# Fitting an antibody to an SCP domain

How can an antibody grip a loop that offers much backbone and few large side chains? This site, on an SCP domain-containing protein from Actinomycetota, is such a loop, bordered by arginine-bearing helices. A binder must accommodate polar backbone, hydrophobic patches and positive charge within a small area.

Target sequence: MYCGVNVLRGAFRLASVRGNGPLNRSSLLKVNAVRRCGFSHTPCGMSFMATFRRAGYLPARALGENLAWGQAELGSPLQTLAAWLESPPHRANLLSGRWRDLGIAVQQGRIFGHDDVSLWVMEFGRR

Starting antibody Fv: VH: DVQLQESGPGLVKPSQSLSLTCSVTGYSITSAAVWNWIRQFPGNKLEWMGYIDGDGDTFYNPSLKNRVSITRDTSKNQFFLKLNSVTAEDTARYYCTRNYSHSSYWGQGTLVTVSA VL: DIVMTQSQKFMSTSVGDRVSITCKASQNIGEYLAWYQQKPGQSPKLLIYSASNRYTGVPDRFTGSGSGTDFTLTINNMKSEDLADYFCQQPFSDTRTFGAGTKLELK

Predicted starting complex, target first:
């Protein structure tokens, strides 16, 4: 997933994004909340920024987030990236020049009542 | 159905502390959600005061820093507001609320008047 | 704090009209904006979440639009039961903030 994002951004002449410890922690907090409370950017009633604050990423100049889930191969890194590219708001996040930092988390298993699900959180930021 | 009910004294003297209880039925306050206190002043302005979540983590409005605390009693399924050093400017209708993903439940609110 | 500005404190309208209530955020909040309706003697009730999604049971004459800093609540075919105070609120940051409200009145 991580390398694929930067290959894609390079093809569009965009700066690479760096893996970021706090954003990875924020993505993990978010994916766990999404699994527990449902598919939402504000799961369990939290603010959008709550996981970024708890993970120590804030303050930030800009924040973004892509969520997805899929069964079997549809949840693979390549298929998830392809699906985001076909979705205008998710594509805009992937190809934005606003970001410098990237966080990624995935959960696999029985999720939302379905077997063999991959649930992805990708978070973008600039401090 | 989730129901929230505010209770507490309706009259508080200046410089004392305001204490309110939110009694929750139909949902455990330790389950995933955000439990807020929000007040509405004369003239209808709304102010979010703070929350306690299902894990017991709290966050307070910085404008109320050092005056507000939110606690809970999980055995009674209740959460509490304490506001210290009140003045007449704290006269408002106080609501407890629950936020969950795409829903927002409000109590009926309780009027608290701060007067000598 | 993120300041939410509702520049119109009062709006005069008639039954059947199309009414637009505006809200401006002091910074980009994406689409993380809610609209609440409050009738006299009642608690606020959620109308719109995430800028444009109607909450359960909300009539389709209510529509939300906008993103970033500029947001609009539109009531098509205004009805007498829609006379209320309307508040915008952002759940983008942990410190949630509300607009000052817009009161709909009959002409």
């Amino acid at each position: 997933m991580y390398c694929g994002v930067n290959v894609l951004r390079g093809a569009f002449r965009l700066a690479s994004v760096r893996g970021n410890g706090p954003l990875n922690r924020s993505s993990l907090l978010k994916v766990n909340a999404v699994r527990r409370c449902g598919f939402s950017h504000t799961p369990c009633g939290m603010s959008f920024m709550a996981t970024f604050r708890r993970a120590g990423y804030l303050p930030a100049r800009a924040l973004g987030e892509n969520l997805a889930w899929g069964q079997a191969e549809l949840g693979s890194p390549l298929q998830t990236l392809a699906a985001w590219l076909e979705s205008p708001p998710h594509r805009a996040n992937l190809l934005s020049g606003r970001w410098r930092d990237l966080g990624i988390a995935v959960q696999q298993g029985r999720i939302f009542g379905h077997d063999d699900v991959s649930l992805w959180v990708m978070e973008f930021g600039r401090r | 159905d989730v129901q929230l009910q505010e209770s507490g004294p309706g009259l508080v003297k200046p410089s004392q502390s305001l204490s309110l209880t939110c009694s929750v039925t139909g949902y455990s306050i330790t389950s995933a959600a955000v439990w807020n206190w929000i007040r509405q002043f004369p003239g209808n302005k709304l102010e979010w005061m703070g929350y306690i979540d299902g894990d017991g983590d709290t966050f307070y409005n910085p404008s109320l820093k050092n005056r507000v605390s939110i606690t809970r009693d999980t055995s009674k399924n209740q959460f509490f507001l304490k506001l210290n050093s009140v003045t007449a400017e704290d006269t408002a209708r106080y609501y407890c609320t629950r936020n969950y993903s795409h829903s927002s439940y409000w109590g009926q609110g309780t009027l608290v008047t701060v007067s000598a | 704090d993120i300041v939410m500005t509702q520049s119109q404190k009062f709006m005069s309208t008639s039954v059947g009209d199309r009414v637009s209530i505006t809200c401006k955020a002091s910074q980009n909040i994406g689409e993380y904006l809610a609209w609440y309706q409050q009738k006299p003697g009642q608690s606020p009730k959620l109308l719109i979440y995430s800028a444009s999604n109607r909450y359960t049971g909300v009539p389709d004459r209510f529509t939300g639009s906008g993103s970033g800093t500029d947001f609009t609540l539109t009531i098509n075919n205004m009805k007498s039961e829609d006379l209320a105070d309307y508040f915008c609120q952002q759940p983008f940051s942990d410190t949630r903030t509300f607009g000052a409200g817009t009161k709909l009145e009959l002409k």

All structures here are models, and every effect on binding is predicted by scoring them, not measured. Numbering runs sequentially along each chain. Antibody residues are labelled heavy or light, and all others belong to the target. Each variant is built on, and compared with, the best design so far, called the working design.

## The helix around R53

The first variant combines heavy D57E and light D94E, and predicted binding is stronger. Heavy 57 has no steady target contact in either form. Light E94, in CDR-L3, keeps the aspartate's hydrogen bond to S47, packing against A50 and R53, and salt bridge to R53, while light R96 gains packing on S47. The longer acid may fit more comfortably, though the contacts hardly differ. Both swaps enter the working design.

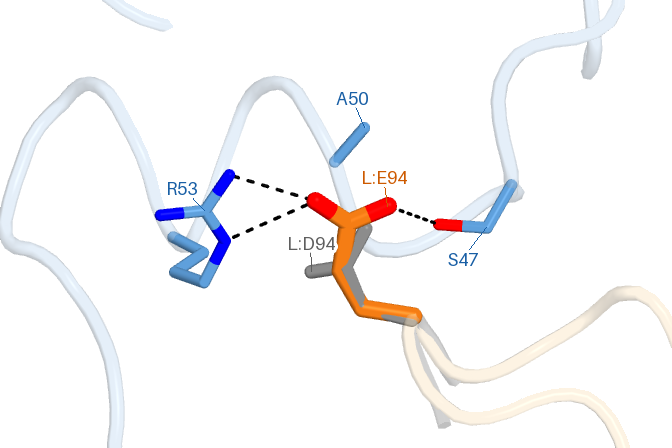
Light D94E beside target S47, A50 and R53, with the old side chain gray, the new one orange and target residues blue. Here and below, any dashes link polar atoms that lie close in one sampled model; a bond that most other predictions lack is treated as absent in the text.

Heavy F59L with light E94D is predicted to impair binding. Heavy F59, in CDR-H2, lies against R53, which leucine only grazes. Light D94 retains the salt bridge but loses A50, and heavy N99 slips off G45. A flat ring suits arginine's flat guanidinium group, so losing it may matter, as may shortening the acid. Neither swap is kept.

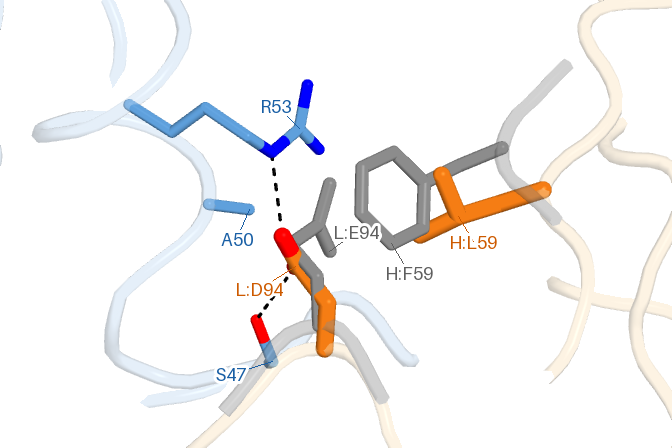
Light E94D and heavy F59L with target S47, A50 and R53.

## The loop from C37 to M49

With light Y32F and light F92Y, predicted binding is improved. In CDR-L1, light F32 adds T42 to the tyrosine's packing on H41 and F48. Light Y92, like the phenylalanine before it, packs against F48 and M49 and forms backbone hydrogen bonds with them. The closer fit at T42 is a plausible source of the gain, although the swaps are not tested separately. Both are carried forward.

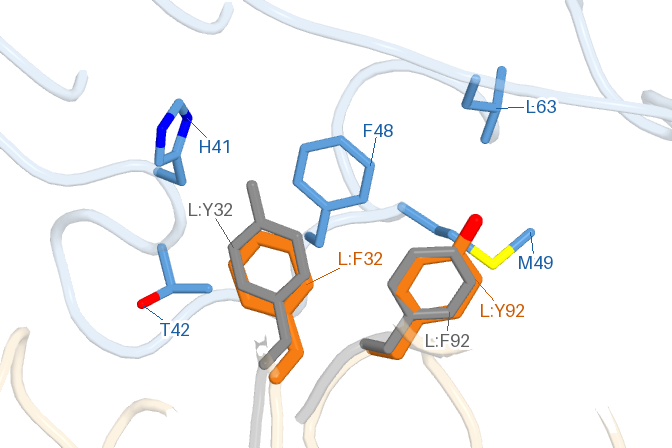
Light F92Y and Y32F among target H41, T42, F48, M49 and L63.

Pairing heavy Y51D with light Y92F makes predicted binding much weaker. Light 92 keeps its contacts, while heavy 51, in CDR-H2, goes from brushing R53 and R54 to no steady contact. Heavy Y100 loses C44, and the hydrogen bond from light E94 to S47 now involves backbone. Since earlier designs tolerate light F92, suspicion falls on removing the heavy Y51 ring, which may support its neighbors.

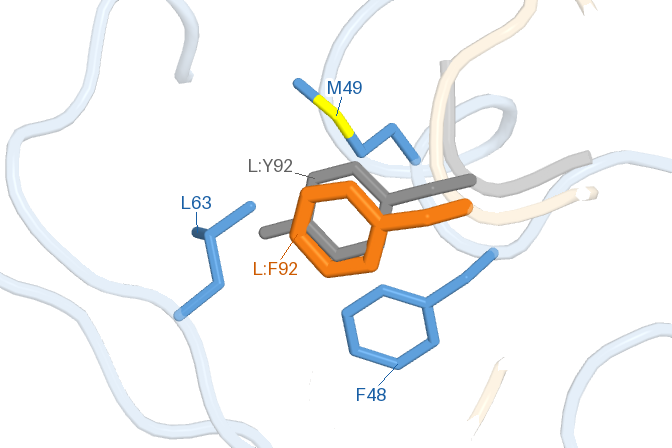
Light Y92F beside target F48, M49 and L63.

The variant carrying heavy Y51W and heavy S101G is far inferior by the score. Tryptophan, like tyrosine, only skims R53 and R54. In CDR-H3, heavy S101 hydrogen-bonds to the backbone of C37 and C44, whereas glycine offers neither a hydroxyl nor appreciable packing. Light R96 also loses its packing on S47. Either the emptied position or the bulkier ring could be responsible.

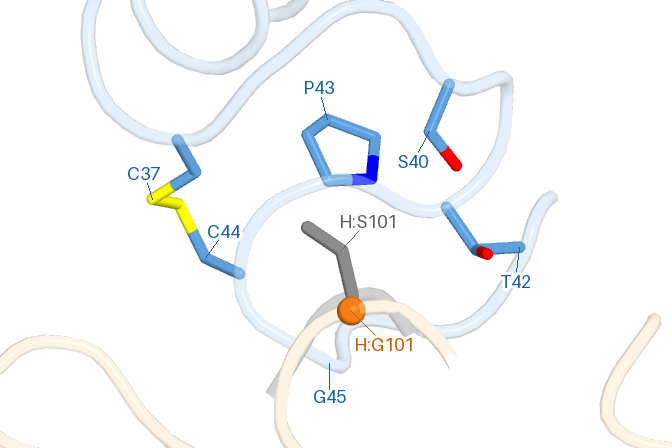
Heavy S101G with target C37, S40, T42, P43, C44 and G45.

Heavy F59Y, light G30K and light P91Y together are predicted to improve binding. Heavy Y59 keeps a ring against R53. Where glycine made no steady contact, light K30 packs on F48 and hydrogen-bonds to the backbone of L63, though its charge sits near the like charge of R98. Light Y91 preserves proline's backbone hydrogen bond with F48 and adds packing on T42. The new contacts probably outweigh any repulsion, and all three swaps join the working design.

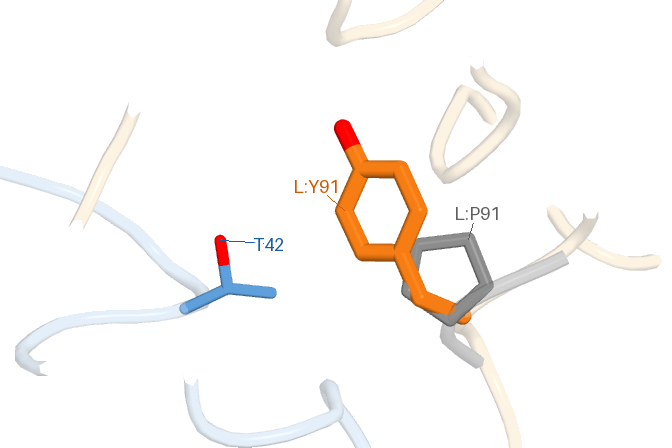
Light P91Y next to target T42.

Rewriting CDR-H3 with heavy N99Y, Y100L and S101V leaves predicted binding essentially unchanged. Heavy 99 still rests on G45, and heavy L100 holds C44 but gives up C37. Heavy V101 trades serine's hydrogen bonds for packing on C37 and P43, while heavy D55 gains a salt bridge to R36. These gains may offset the losses, so the serine's bonds appear replaceable. The working design stands.

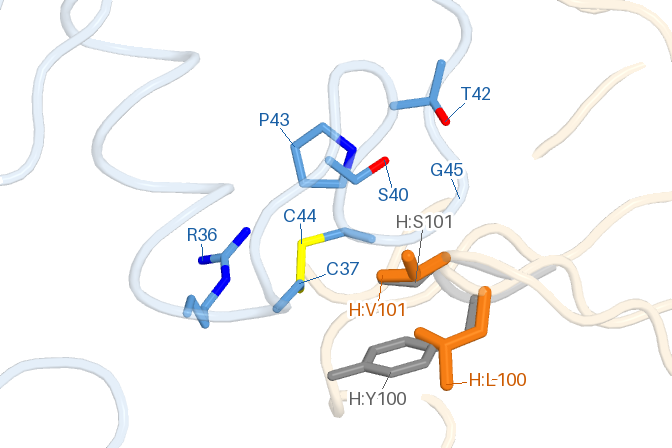
Heavy S101V and Y100L with target R36, C37, S40, T42, P43, C44 and G45.

## The face around F48

Light Y92A with light S93V sharply reduces predicted binding. Alanine keeps the backbone hydrogen bonds with F48 and M49 but cannot pack against them as the ring does. Light V93 packs on M49, which serine scarcely reached, without rescuing the variant. Backbone pairing alone seems insufficient on this hydrophobic patch.

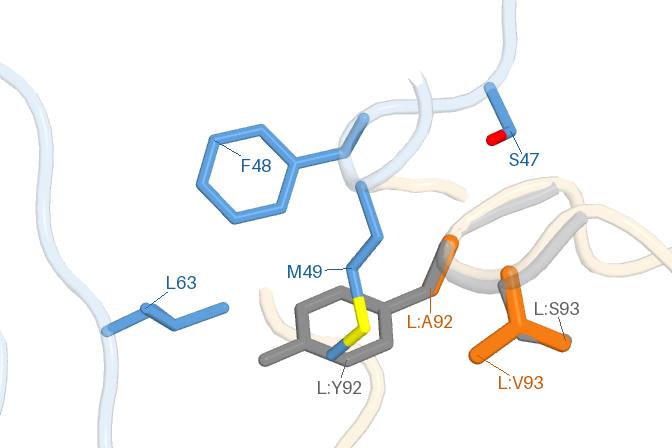
Light Y92A and S93V near target S47, F48, M49 and L63.

For light F32S combined with light Y91K, predicted binding is weaker. Serine loses the ring's packing on H41, T42 and F48, retaining only glancing contact. Light K91 keeps T42 and the backbone bond with F48, and also reaches M46 and S47. That wider reach apparently cannot repay the missing ring, and placing a charge among uncharged residues may carry its own cost.

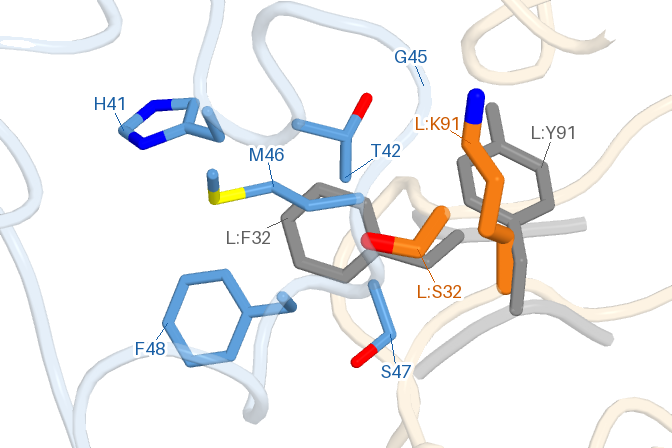
Light Y91K and F32S with target H41, T42, G45, M46, S47 and F48.

## Around G45, R53 and T42

Heavy V34Y, heavy N99G and light Y92R give a variant that is far inferior by the score. The model cannot place it reliably, so only the old contacts can be read. Heavy V34 and N99 both sit against G45, and light Y92 covers F48 and M49. Crowding at the glycine, lost packing or a charge on the hydrophobic patch could each contribute.

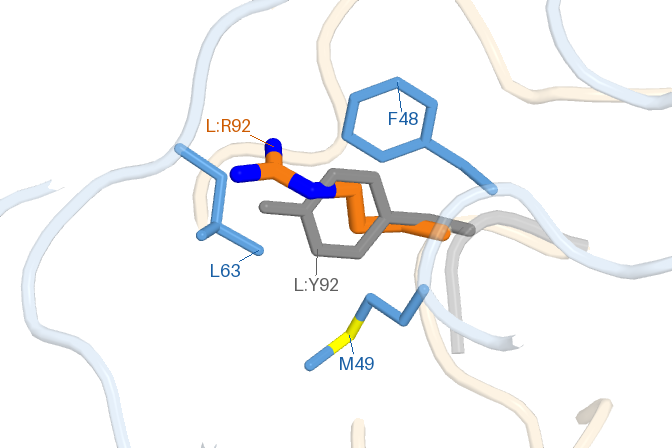
Light Y92R, laid onto the working design's pose, with target F48, M49 and L63.

Swapping in heavy Y100L and light E94L is predicted to impair binding severely. No dependable pose emerges. Leucine at light 94 can form neither the salt bridge to R53 nor the side-chain hydrogen bond to S47. Because heavy L100 was tolerated in the CDR-H3 variant, albeit with different neighbors, the missing acid is the likelier cause.

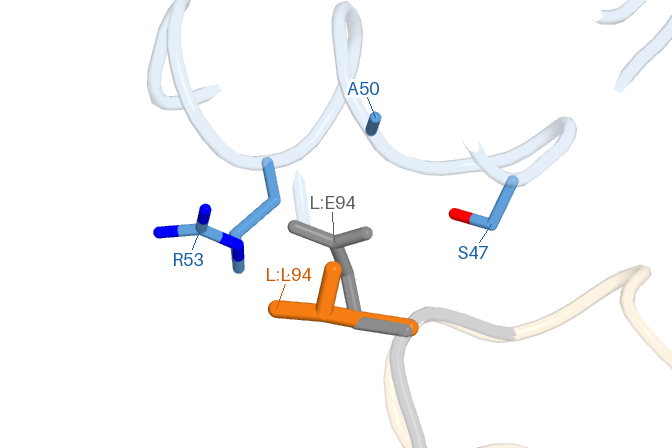
Light E94L, overlaid on the working design's pose, with target S47, A50 and R53.

With heavy Y59E and light Y91R, predicted binding is greatly reduced, and the binding mode is uncertain. The swaps replace rings that pack on R53 and T42, respectively, with flexible charged chains. Glutamate might seem a natural partner for R53, but light E94 already pairs with that arginine. The two swaps' effects cannot be separated.

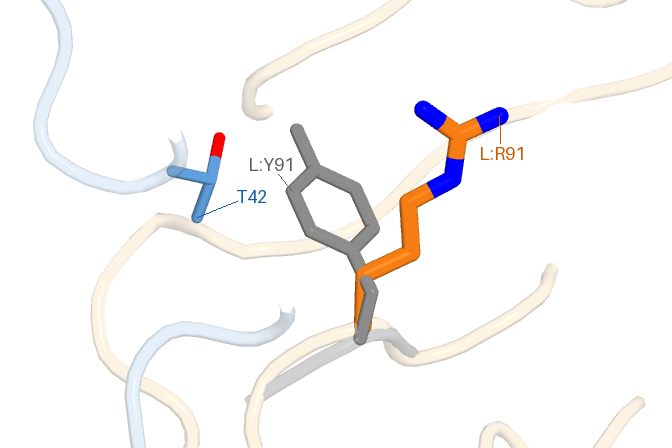
Light Y91R, placed in the working design's pose, beside target T42.

## The contacts at R36, C44 and G45

After heavy A32S and heavy Y59F, predicted binding is about the same. In CDR-H1, heavy S32 keeps alanine's packing on C44 and hydrogen-bonds to R36 instead of packing against it. Heavy F59 still lies on R53, and heavy Y51 gains a hydrogen bond to that arginine. The tyrosine hydroxyl at heavy 59 thus looks dispensable. Neither swap is adopted.

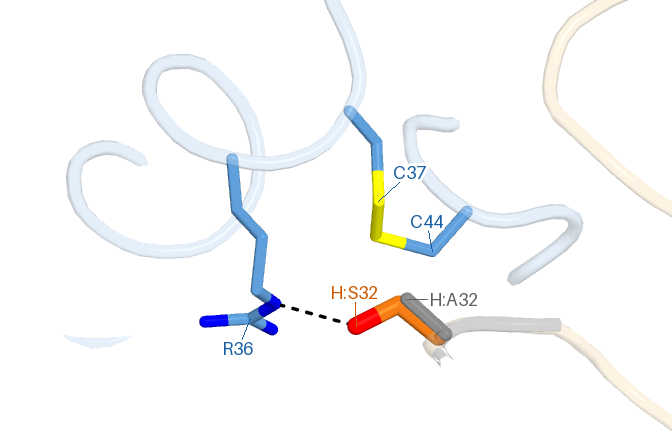
Heavy A32S with target R36, C37 and C44.

Predicted binding is much weaker with heavy Y59Q, heavy N99S and light R96W. Heavy Q59 and S99 make only faint contact where their predecessors packed on R53 and G45. Light W96 loses arginine's hydrogen bond to the G45 backbone and its packing on S47. The bonds from heavy S101 to C44 and light E94 to S47 also disappear, suggesting a general loosening along the loop.

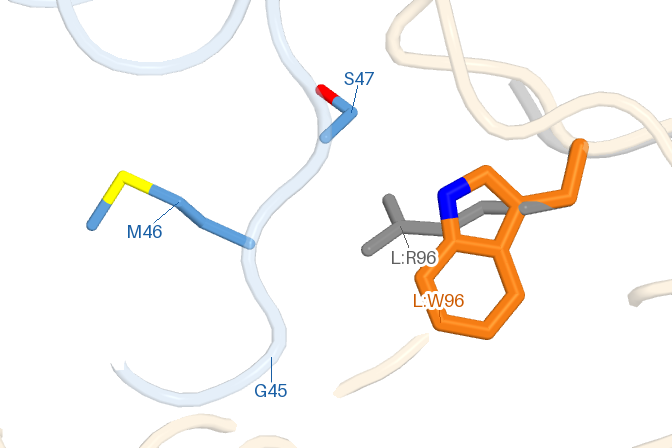
Light R96W beside target G45, M46 and S47.

## CDR-L1 and its partners

Light E31P plus light Y92A proves far inferior by the score. Proline gives up only a marginal contact with H41, but alanine again loses the packing on F48 and M49, and now the backbone bond with F48 too. Heavy A32, Y100 and S101 lose contacts with R36, C44 and C37, respectively. Both light A92 variants fare badly, which points to the ring, though proline may also distort CDR-L1.

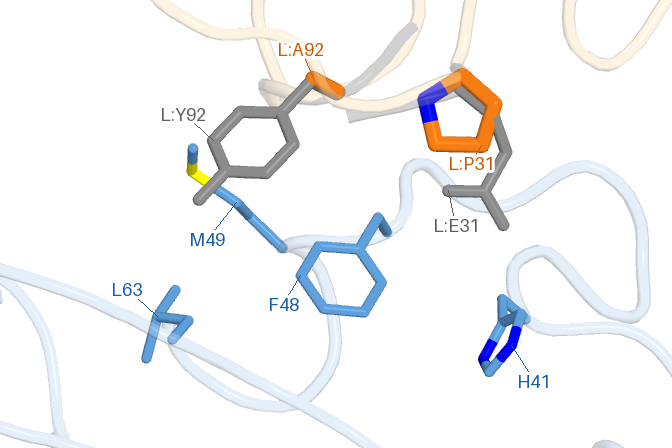
Light Y92A and E31P with target H41, F48, M49 and L63.

Heavy A33L with light F32M reduces predicted binding. Methionine touches the same H41, T42 and F48 as the ring, and leucine packs on C44, which alanine only brushed. Heavy V34 gains M46 and heavy Y100 gains G45, but heavy N99 loses G45, and heavy Y100 and S101 lose their hold on C37. The leucine may displace CDR-H3, or flexible methionine may fit less firmly than a ring.

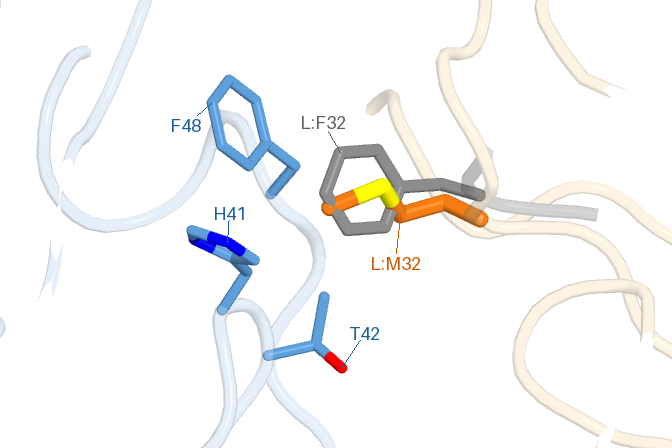
Light F32M against target H41, T42 and F48.

## The arginine pair R53 and R54

Combining heavy Y51D, heavy Y100G and light E94I is predicted to impair binding greatly. The antibody shifts on the target. Heavy D51 forms a salt bridge with R53 in place of tyrosine's hydrogen bond to R54, and heavy G100 leaves C37 and C44. Light I94 packs on R54, abandoning S47, A50 and R53, while light K30 loses F48 and light R96 loses S47. A salt bridge made from elsewhere does not seem to compensate for these losses.

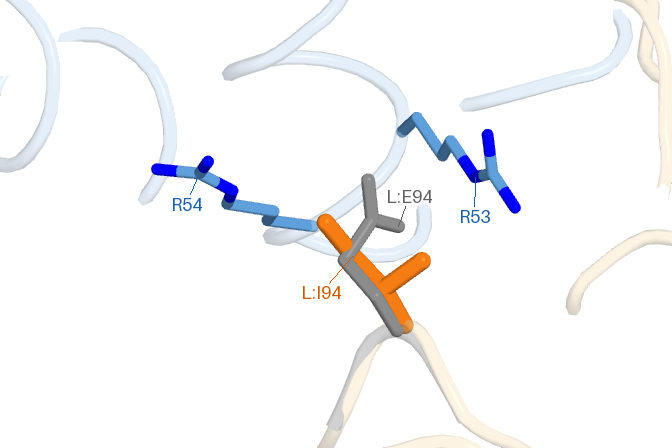
Light E94I with target R53 and R54, the working design laid onto the variant's pose.

## What the site asks of a binder

The best design carries heavy D57E and F59Y with light G30K, Y32F, P91Y, F92Y and D94E. Its modelled interface is confident, and its predicted binding is much stronger than that of the starting antibody.

Final antibody Fv: VH: DVQLQESGPGLVKPSQSLSLTCSVTGYSITSAAVWNWIRQFPGNKLEWMGYIDGDGETYYNPSLKNRVSITRDTSKNQFFLKLNSVTAEDTARYYCTRNYSHSSYWGQGTLVTVSA VL: DIVMTQSQKFMSTSVGDRVSITCKASQNIKEFLAWYQQKPGQSPKLLIYSASNRYTGVPDRFTGSGSGTDFTLTINNMKSEDLADYFCQQYYSETRTFGAGTKLELK

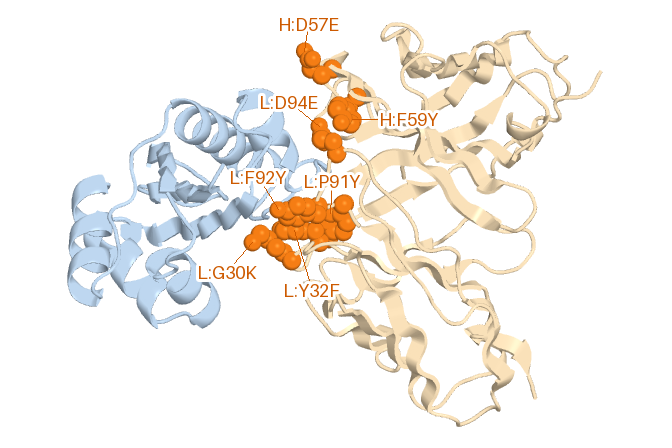
The final complex, with the target pale blue, the antibody pale orange and side chains that differ from the start as orange spheres.

Every variant changes several residues, so preferences at single positions are inferences. The predictions favor aromatic rings at light 32, 91 and 92 over H41, T42, F48 and M49, with CDR-L3 pairing to the target's backbone. Light K30 extends this face toward L63. At R53 they favor an acid at light 94, preferably glutamate, and phenylalanine or tyrosine at heavy 59. Beside R54, they favor keeping heavy Y51, with heavy D53 supplying a salt bridge.

Along the loop, the predictions favor light R96 bonded to the G45 backbone and side chains at heavy 99 to 101 that stay in contact, whether by hydrogen bonding or packing. They argue against glycine at those CDR-H3 positions, extra bulk at heavy 33 or 34, a hydrophobic residue at light 94, and small or charged replacements for the interface rings.